# Designing a minibinder against a viral thermonuclease/nuclease

Target sequence: MKKFLSLFRRKKEDRVIKYIEKDVYNLVDVDPTQISDLPHKGKLIKARVVEVYDGDTCTVIFAYGTEFLKFKIRVLGVDTPEIKVRGVDKNNEKAVNLAKLEKEAGIIVRDDVRNLIQNSIVSIKMSKWDKFGGRVNGEIFLQQGGTLTDFLLEHNLAKLYDGGKKEAWSKKELQTIIKQNNPIK

Starting binder sequence: MARRRRPLTPEDYTPEQRRKYDEMEALFNLVLEDPTLSDPEFLRLFRLMKAAVDSGDFDEIEAEIERLRRR

Folding the sequences together gives this model.
């Protein structure tokens, strides 16, 4: 098991893998002829996750014919704490402290998502273009089963979000995320 | 700076580009609801919309949407 990475060292195979990672994150296991056609508008597309910005936003690459397309995906159905909290009244100590908690919780959620999917191949059901962010709304299906949405909700790392007005994160909610991801002393 | 190398985001748009983006986003999402779209047409729509968003030039995606609506 620990020798799996060493099998890729200093051989022709190692150079090919490095080339793929350096130029474009290729979908190593994707054969376009094996992608299932769906009778419904929501096509499942295999993609490599190349960046996780926060708990509900990541960047992916997939093959389209002879091209590689890069998309920013907004994960459907959830809201996660922000890693950059905007509009904070710097004269309001309570608001400043709440924003610090939100950023801390957001980083924890982002890091959990990174550990789960960063540089991995996932299946994505792409949906509508996001009105404001230049993102595509999507549902991310994990290699190990289930969806990222399910993972986030089951671990109390996100709140349900249906596309309406986002609800603010309370101190209690943020502290729950932070405490469950730190050892108790 | 002679040429822009980095893709635009809607936050970078002029007011005219923003207005066009809003129009095209609405039409794009409407066309995606068409149950007669083939898989190649579905993927081509995403390809063209991505290119349009990155450039701020929506002529090609607009033409493709019109073609699909007329077929």
């Amino acid at each position: 098991m620990k020798k799996f990475l060493s099998l890729f060292r200093r051989k022709k195979e190692d150079r090919v893998i490095k080339y793929i990672e350096k130029d474009v994150y290729n979908l190593v296991d994707v054969d376009p002829t094996q992608i299932s056609d769906l009778p419904h508008k929501g096509k499942l597309i295999k993609a490599r996750v190349v960046e996780v910005y926060d708990g509900d936003t990541c960047t992916v690459i997939f093959a389209y014919g002879t091209e590689f397309l890069k998309f920013k995906i907004r994960v459907l159905g959830v809201d996660t704490p922000e890693i950059k909290v905007r509009g904070v009244d710097k004269n309001n100590e309570k608001a400043v402290n709440l924003a610090k908690l939100e950023k801390e919780a957001g980083i924890i959620v982002r890091d959990d998502v990174r550990n789960l999917i960063q540089n991995s191949i996932v299946s994505i059901k792409m949906s509508k273009w996001d009105k404001f962010g230049g993102r595509v709304n999507g549902e991310i299906f994990l290699q190990q089963g289930g969806t990222l949405t399910d993972f986030l909700l089951e671990h109390n790392l996100a709140k349900l979000y249906d596309g309406g007005k986002k609800e603010a994160w309370s101190k209690k909610e943020l502290q729950t995320i932070i405490k469950q991801n730190n050892p108790i002393k | 700076m002679a040429r822009r190398r980095r893709p635009l985001t809607p936050e970078d748009y002029t007011p005219e580009q923003r207005r066009k983006y809003d129009e095209m986003e609405a039409l794009f999402n409407l066309v995606l609801e068409d149950p007669t779209l083939s898989d190649p047409e579905f993927l081509r729509l995403f390809r063209l919309m991505k290119a349009a968003v990155d450039s701020g030039d929506f002529d090609e995606i607009e033409a493709e949407i019109e073609r699909l609506r007329r077929r």

All structures and binding outcomes here are computed predictions, and experiments might show something different.

## Candidate 1

The binder edits are Pro10→Ile, Asp34→Asn and Phe46→Leu. Loop residue Pro10 touches target Gly133, Asp34 has no steady partner, and Phe46 in helix 2 sits against target Phe71, Met126, Trp129 and Val136. Where is this candidate predicted to land relative to the starting design?

Result: Below it. The model cannot place it reliably, so contacts do not reveal which edit is responsible. The starting design stays.

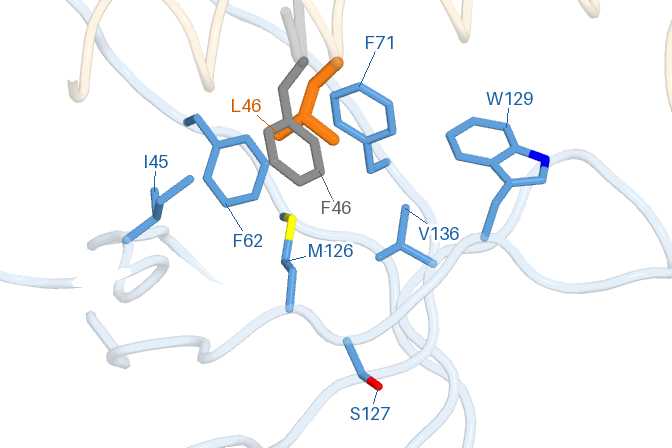
Phe46→Leu near target Phe71, Met126 and Trp129, with the old side chain gray, the new one orange and target residues blue. Here and below, any dashes link polar atoms that lie close in one sampled model; the text counts only contacts that most of the models share.

## Candidate 2

Glu25→Tyr, Glu33→Trp and Asp39→Trp exchange acids for aromatics. Glu25 rests on target Lys131, while Glu33 and Asp39 form salt bridges with target Lys128 and Lys43, respectively. What is the expected affinity change?

Result: A large decrease, with no dependable pose. Bulky neutral rings probably suit these lysines less well than negative charges do.

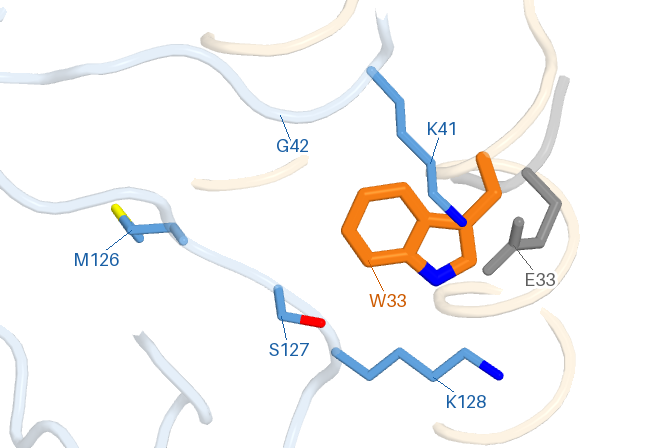
Glu33→Trp, overlaid on the earlier pose, near target Lys41 and Lys128.

## Candidate 3

Binder Leu32 grazes target Ser127, Arg47 lies against target Tyr64 and Leu69 while pairing with Glu67, and binder Val53 touches target Trp129. Would Leu32→Tyr, Arg47→Lys and Val53→Leu be a predicted step backward?

Result: Yes, modelled binding worsens, and placement is uncertain. Lysine keeps the positive charge, so its shorter reach or crowding by the other edits may be the problem.

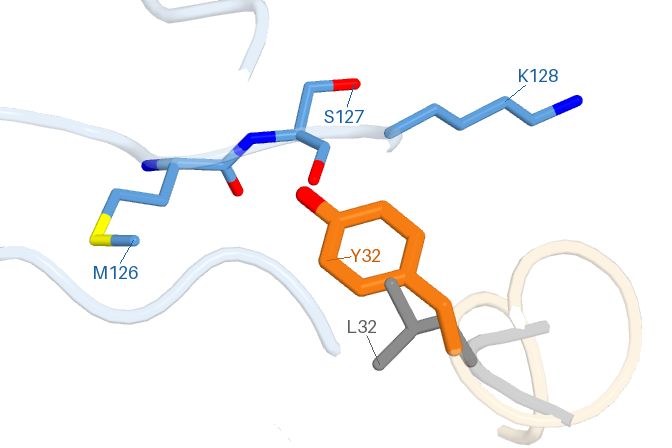
Leu32→Tyr, overlaid on the earlier pose, beside target Ser127.

## Candidate 4

The edits are Tyr21→Phe, Arg44→Gly and Phe46→Ala. Tyr21 in helix 1 touches target Trp129 and hydrogen-bonds to the target backbone at Asp130 and Lys131. Binder Arg44 brushes target Tyr64, and Phe46 covers the hydrophobic patch around target Phe71. Where does the prediction place this candidate?

Result: Below the starting design, without a reliable pose. Losing the tyrosine hydroxyl, shrinking a hydrophobic side chain and putting glycine in helix 2 could each contribute.

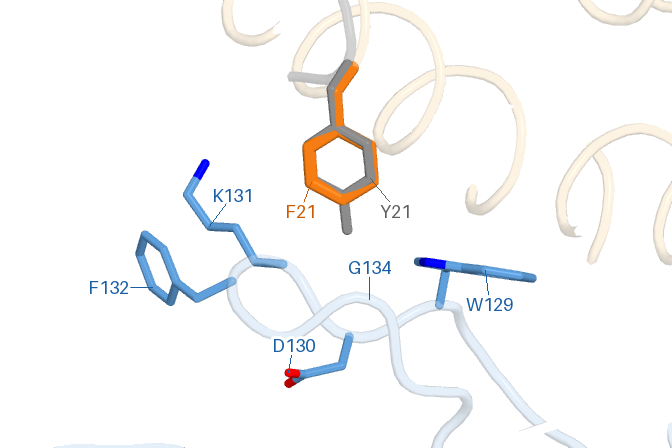
Tyr21→Phe, overlaid on the earlier pose, near target Trp129, Asp130 and Lys131.

## Candidate 5

Binder Val31 has no steady contact, Leu43 meets target Ile45 and Tyr64, and Lys50 lies along target Phe71 and Trp129 while hydrogen-bonding to the target's Lys70 backbone. What affinity change is expected from Val31→Ala, Leu43→His and Lys50→Gln?

Result: A large decrease, and the binding mode is unresolved. Histidine may be too polar for leucine's site, and glutamine lacks lysine's reach.

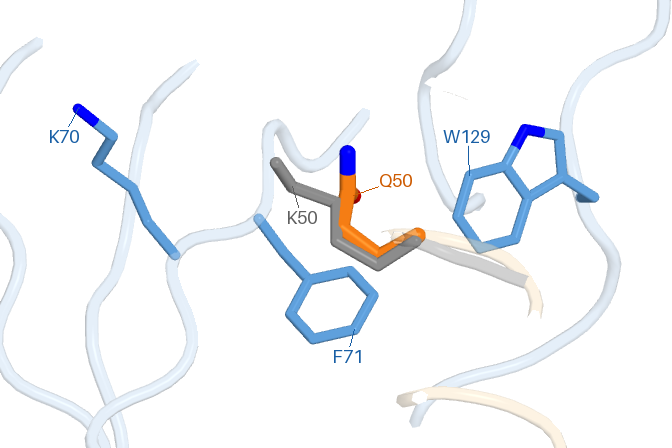
Lys50→Gln, overlaid on the earlier pose, near target Lys70, Phe71 and Trp129.

## Candidate 6

The starting design now receives Glu25→Gly, Asp34→Asn and Phe46→Leu. Glu25 touches target Lys131, Asp34 lacks a steady partner, and Phe46 contacts target Phe71, Met126, Trp129 and Val136. Would this be a predicted step backward?

Result: No, a large step forward, and all three edits are kept. Leu46 sits against target Leu69, Phe71 and Met126. Gly25 grazes target Trp129, and Asn34 grazes target Pro39 and His40. Binder Tyr21 gains packing and a hydrogen bond to the target's Gly134 backbone, and binder Met24 reaches target Trp129. Meanwhile, binder Arg47 leaves target Tyr64, and Lys50 loses its backbone hydrogen bond and its contact with target Trp129.

Candidate 1 shares the edits at 34 and 46, so the difference lies in adding Gly25, keeping Pro10, or both. Glycine may let helix 1 settle closer to the target.

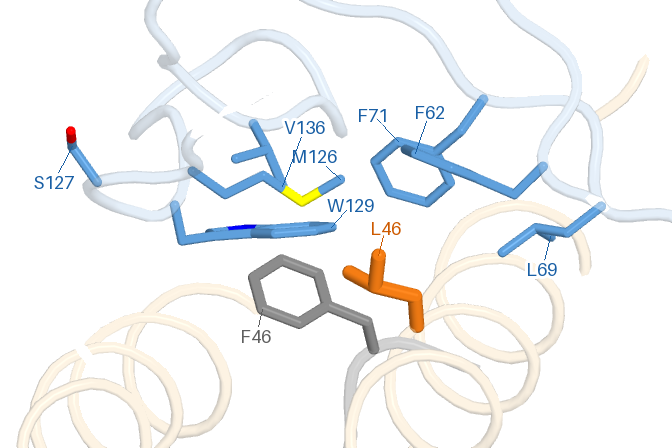
Phe46→Leu among target Leu69, Phe71, Met126 and Trp129.

## Candidate 7

Tyr21→Val, Gly25→Asp and Asn29→Gln alter one face of helix 1. Tyr21 hydrogen-bonds to target Trp129, Asp130 and Gly134. Gly25 skims target Trp129, and Asn29 bonds to that residue's backbone while touching target Lys128. Where is this candidate predicted to land relative to the best design so far?

Result: Far below it, with no trustworthy pose. Valine cannot supply tyrosine's hydrogen bonds, and the larger residues at 25 and 29 may obstruct a close approach.

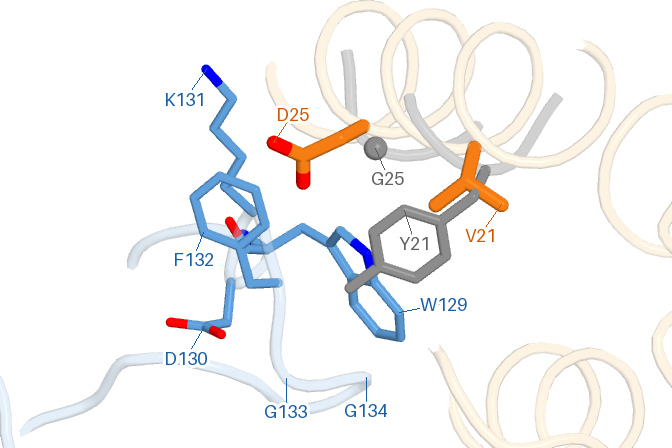
Tyr21→Val and Gly25→Asp, overlaid on the earlier pose, near target Trp129 through Gly134.

## Candidate 8

Binder Glu33 and Asn34 lightly touch target His40, Asn34 also brushes target Pro39, and Asp39 pairs with target Lys43. What is the expected affinity change for Glu33→Tyr, Asn34→Leu and Asp39→Ile?

Result: A large decrease, and the binder docks differently. Tyr33 hydrogen-bonds to target His40 and contacts target Lys43 and Ile45, Leu34 has no steady partner, and Ile39 meets target Lys46, Ile121 and Gln143. These new contacts apparently cannot replace the earlier fit and its salt bridge.

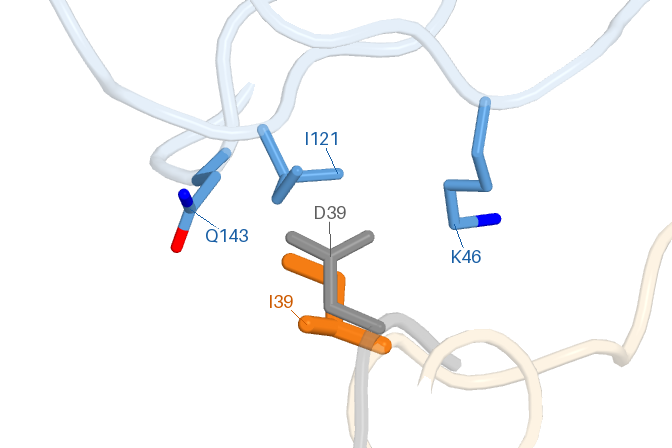
Asp39→Ile near target Lys46, Ile121 and Gln143, with the old binder overlaid on the new pose.

## Candidate 9

Binder Arg18 hydrogen-bonds to the target's Lys131 backbone and touches target Phe132. Tyr21 bonds to target Trp129 and the following loop, while Pro40 rests on target Tyr64. Would Arg18→Tyr, Tyr21→Leu and Pro40→Trp set predicted binding back?

Result: Yes, severely, and no clear pose emerges. Lost hydrogen bonds to the target loop are a plausible cause, though tryptophan's bulk may also matter.

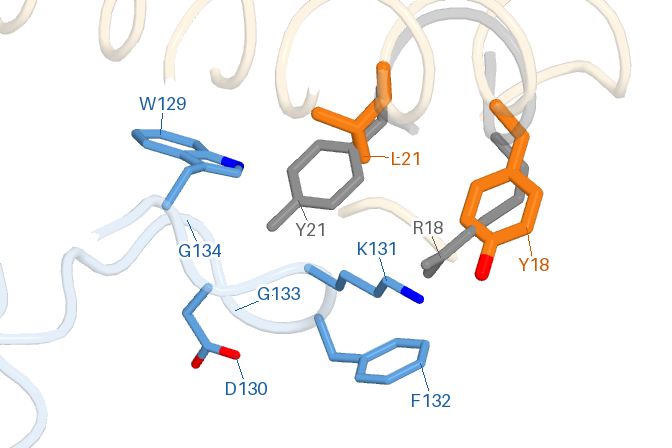
Tyr21→Leu and Arg18→Tyr beside target Trp129 through Gly134.

## Candidate 10

Asp39→Ser, Phe42→Gln and Met49→Gln all fall in helix 2. Asp39 pairs with target Lys43, Phe42 covers target Ile45 and Met126, and Met49 touches target Trp129. Where does this candidate land in the predictions?

Result: Far below the best design so far, with uncertain placement. It probably sacrifices both a salt bridge and hydrophobic burial.

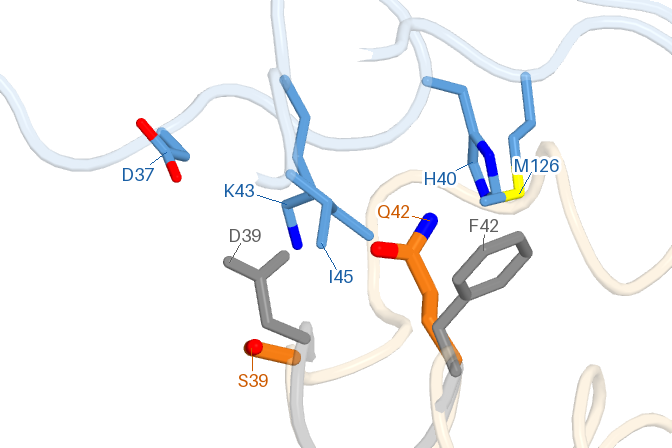
Phe42→Gln and Asp39→Ser, overlaid on the earlier pose, near target Lys43, Ile45 and Met126.

## Candidate 11

Binder Ser38, in a loop, grazes target Lys43. Pro40 touches target Tyr64, and Lys50 lies against target Lys70 and Phe71. How are Ser38→Asn, Pro40→Val and Lys50→Glu expected to change affinity?

Result: It drops sharply. Asn38 and Val40 keep the old contacts, but Glu50 retains only target Phe71, and binder Leu43 loses target Ile45. Looser packing along helix 2 may contribute, though such modest changes do not fully explain the drop.

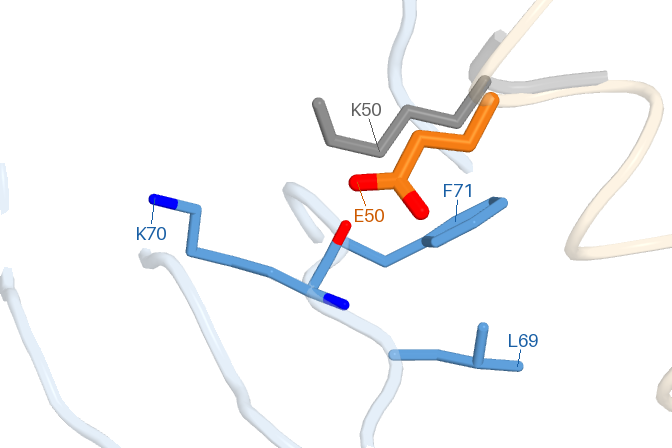
Lys50→Glu beside target Leu69, Lys70 and Phe71.

## Candidate 12

The edits are Glu11→Asp, Arg18→Met and Leu32→Arg. Glu11 has no steady contact, Arg18 engages target Lys131 and Phe132, and Leu32 touches target Ser127 while its backbone bonds to target His40. Is a step backward predicted?

Result: Yes, a large one, without a reliable pose. Methionine cannot reproduce arginine's side-chain hydrogen bond, and a charge at 32 may be hard to accommodate.

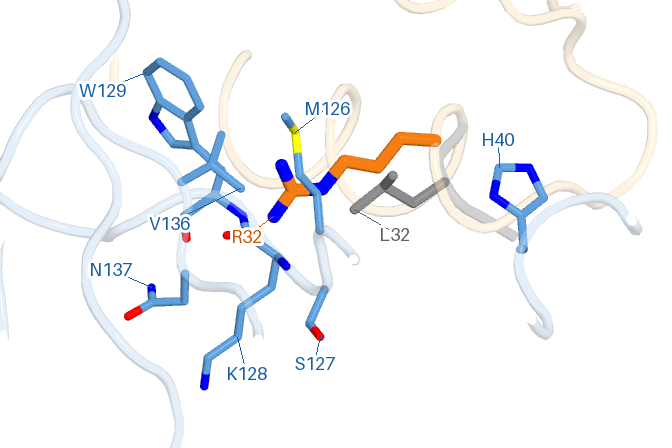
Leu32→Arg, overlaid on the earlier pose, near target His40, Ser127 and Lys128.

## Candidate 13

Binder Asn29 contacts target Lys128 and the Trp129 backbone, Asn34 skims target Pro39 and His40, and Val53 sits against target Trp129 and Gly134. Where do predictions put Asn29→Gln, Asn34→Leu and Val53→Ser?

Result: Far below the best design so far, with the pose unresolved. Glutamine's extra length may misalign the backbone hydrogen bond, and serine offers the target tryptophan little nonpolar surface.

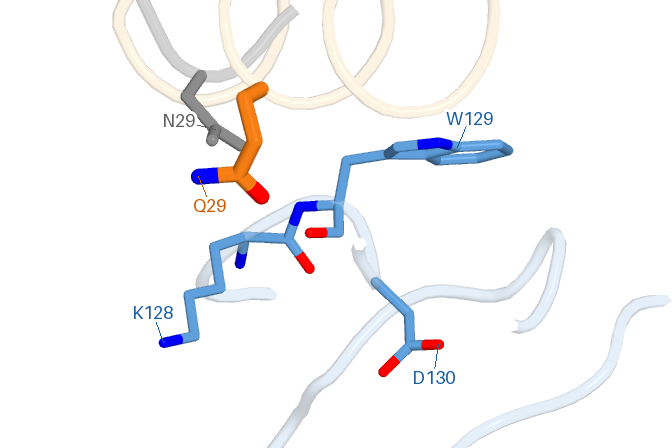
Asn29→Gln, overlaid on the earlier pose, near target Lys128 and Trp129.

## Candidate 14

Binder Glu11 lacks a steady partner, Arg18 bonds to the target's Lys131 backbone, and Ser38 brushes target Lys43. What is the expected affinity change for Glu11→Asp, Arg18→His and Ser38→Leu?

Result: A large decrease, with no dependable placement. Histidine may be too short to reach the target loop, although the other edits cannot be ruled out.

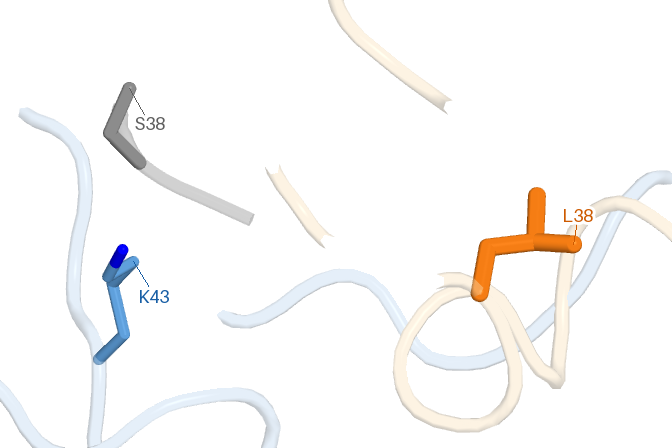
Ser38→Leu, overlaid on the earlier pose, beside target Lys43.

## Candidate 15

The edits are Asn29→Asp, Glu33→Asp and Ile61→Ala. Asn29 touches target Lys128 and bonds to the Trp129 backbone, Glu33 grazes target His40, and Ile61 in helix 3 has no steady target contact. Would this be a predicted step backward?

Result: No, a step forward, and all three edits are kept. Asp29 preserves asparagine's contacts, and Asp33 brushes target Lys41. Binder Asp39 gains target Ile45, while Leu46 loses target Met126. A negative charge beside target Lys128, added without extra length, may help, but no edit is tested alone.

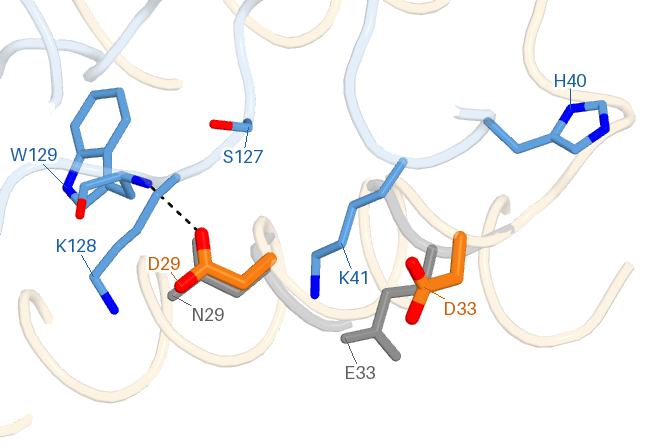
Asn29→Asp and Glu33→Asp near target Lys41, Lys128 and Trp129.

## Candidate 16

Binder Phe28 in helix 1 covers target Trp129 and Val136, Asp33 skims target Lys41, and Arg47 forms a salt bridge with target Glu67. Where is a candidate with Phe28→Val, Asp33→Tyr and Arg47→His predicted to land?

Result: Far below the best design so far, with no clear pose. Valine probably leaves a gap, and mostly neutral histidine is a poor partner for glutamate.

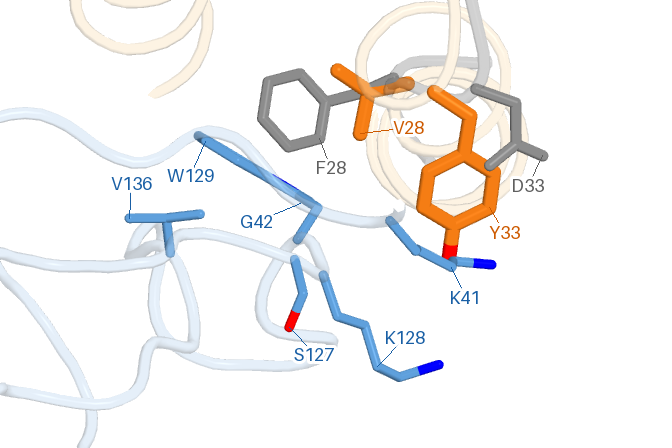
Asp33→Tyr and Phe28→Val, overlaid on the earlier pose, near target Lys41, Trp129 and Val136.

## Candidate 17

Phe28→Leu replaces the ring against target Trp129 and Val136, while Asp33→Gln and Asp39→Leu remove the acids beside target Lys41 and Lys43. What affinity change is expected?

Result: A large decrease, and placement is unreliable. Reduced aromatic packing, weaker attraction to the lysines, or both could be responsible.

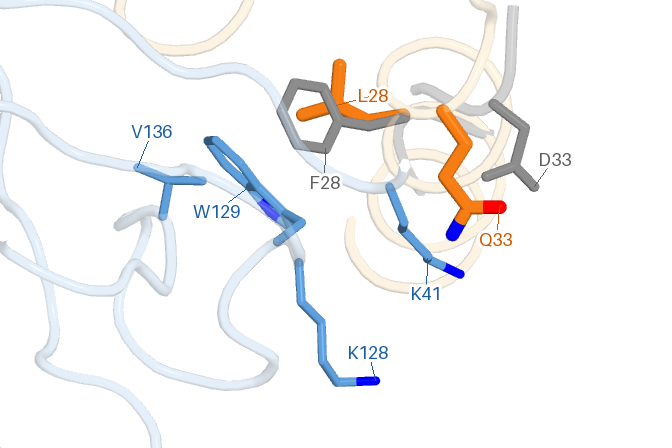
Phe28→Leu and Asp33→Gln, overlaid on the earlier pose, near target Lys41, Trp129 and Val136.

## Candidate 18

Binder Pro10 touches target Phe132, Phe28 meets target Trp129 and Val136, and Lys50 lies along target Phe71. Would Pro10→Gln, Phe28→Leu and Lys50→Met be a predicted step backward?

Result: Yes, modelled binding worsens greatly, and no pose is well supported. Candidates 16 and 17 also lose Phe28, which suggests that its ring matters without proving it.

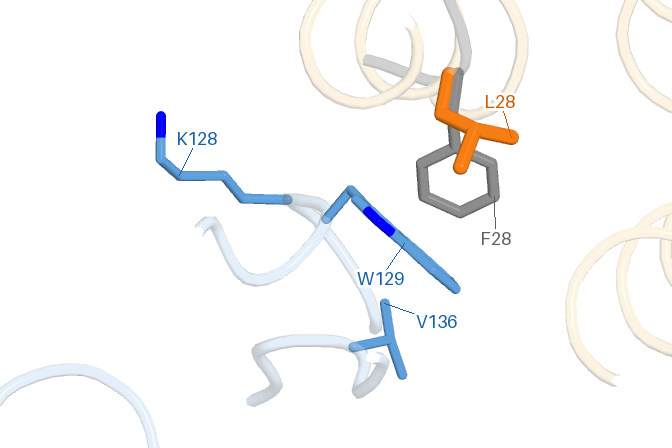
Phe28→Leu, overlaid on the earlier pose, near target Trp129 and Val136.

## What this target wants from a binder

Candidate 15 is the best design overall and is predicted to bind far better than the start. It carries Glu25→Gly, Asp34→Asn and Phe46→Leu from candidate 6, plus Asn29→Asp, Glu33→Asp and Ile61→Ala.

Final binder sequence: MARRRRPLTPEDYTPEQRRKYDEMGALFDLVLDNPTLSDPEFLRLLRLMKAAVDSGDFDEAEAEIERLRRR

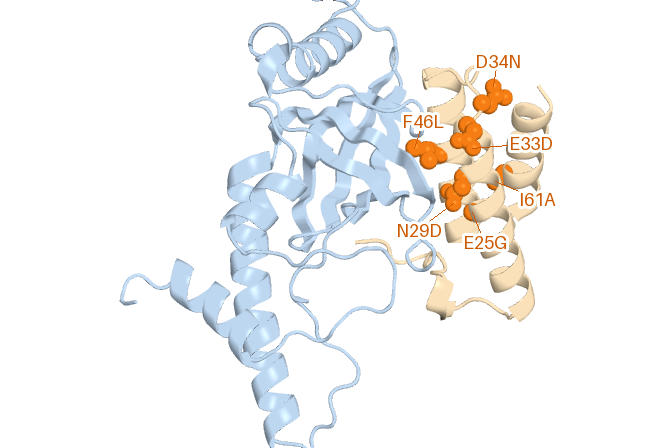
The final complex, with the target pale blue, the binder pale orange and side chains that differ from the start as orange spheres.

Because the edits come in groups, individual preferences are inferences. The predictions favor surrounding target Trp129 with aromatic and nonpolar binder side chains: Tyr21, Met24, Phe28, Met49 and Val53. Helix 1 also holds the target backbone through hydrogen bonds from the long Arg18, the hydroxyl-bearing Tyr21 and the short Asp29, with Gly25 possibly making room.

On helix 2, the predictions favor hydrophobic Phe42, Leu43 and Leu46 over the target strands, flanked by salt bridges from Asp39 to target Lys43 and from Arg47 to target Glu67. Binder Lys50 lays its long side chain against target Phe71.

The predictions disfavor combinations that remove the binder's rings at 21 or 28, neutralize Asp39, replace Arg18 or Lys50, lengthen residue 29, or put polar side chains at 42, 43, 49 or 53.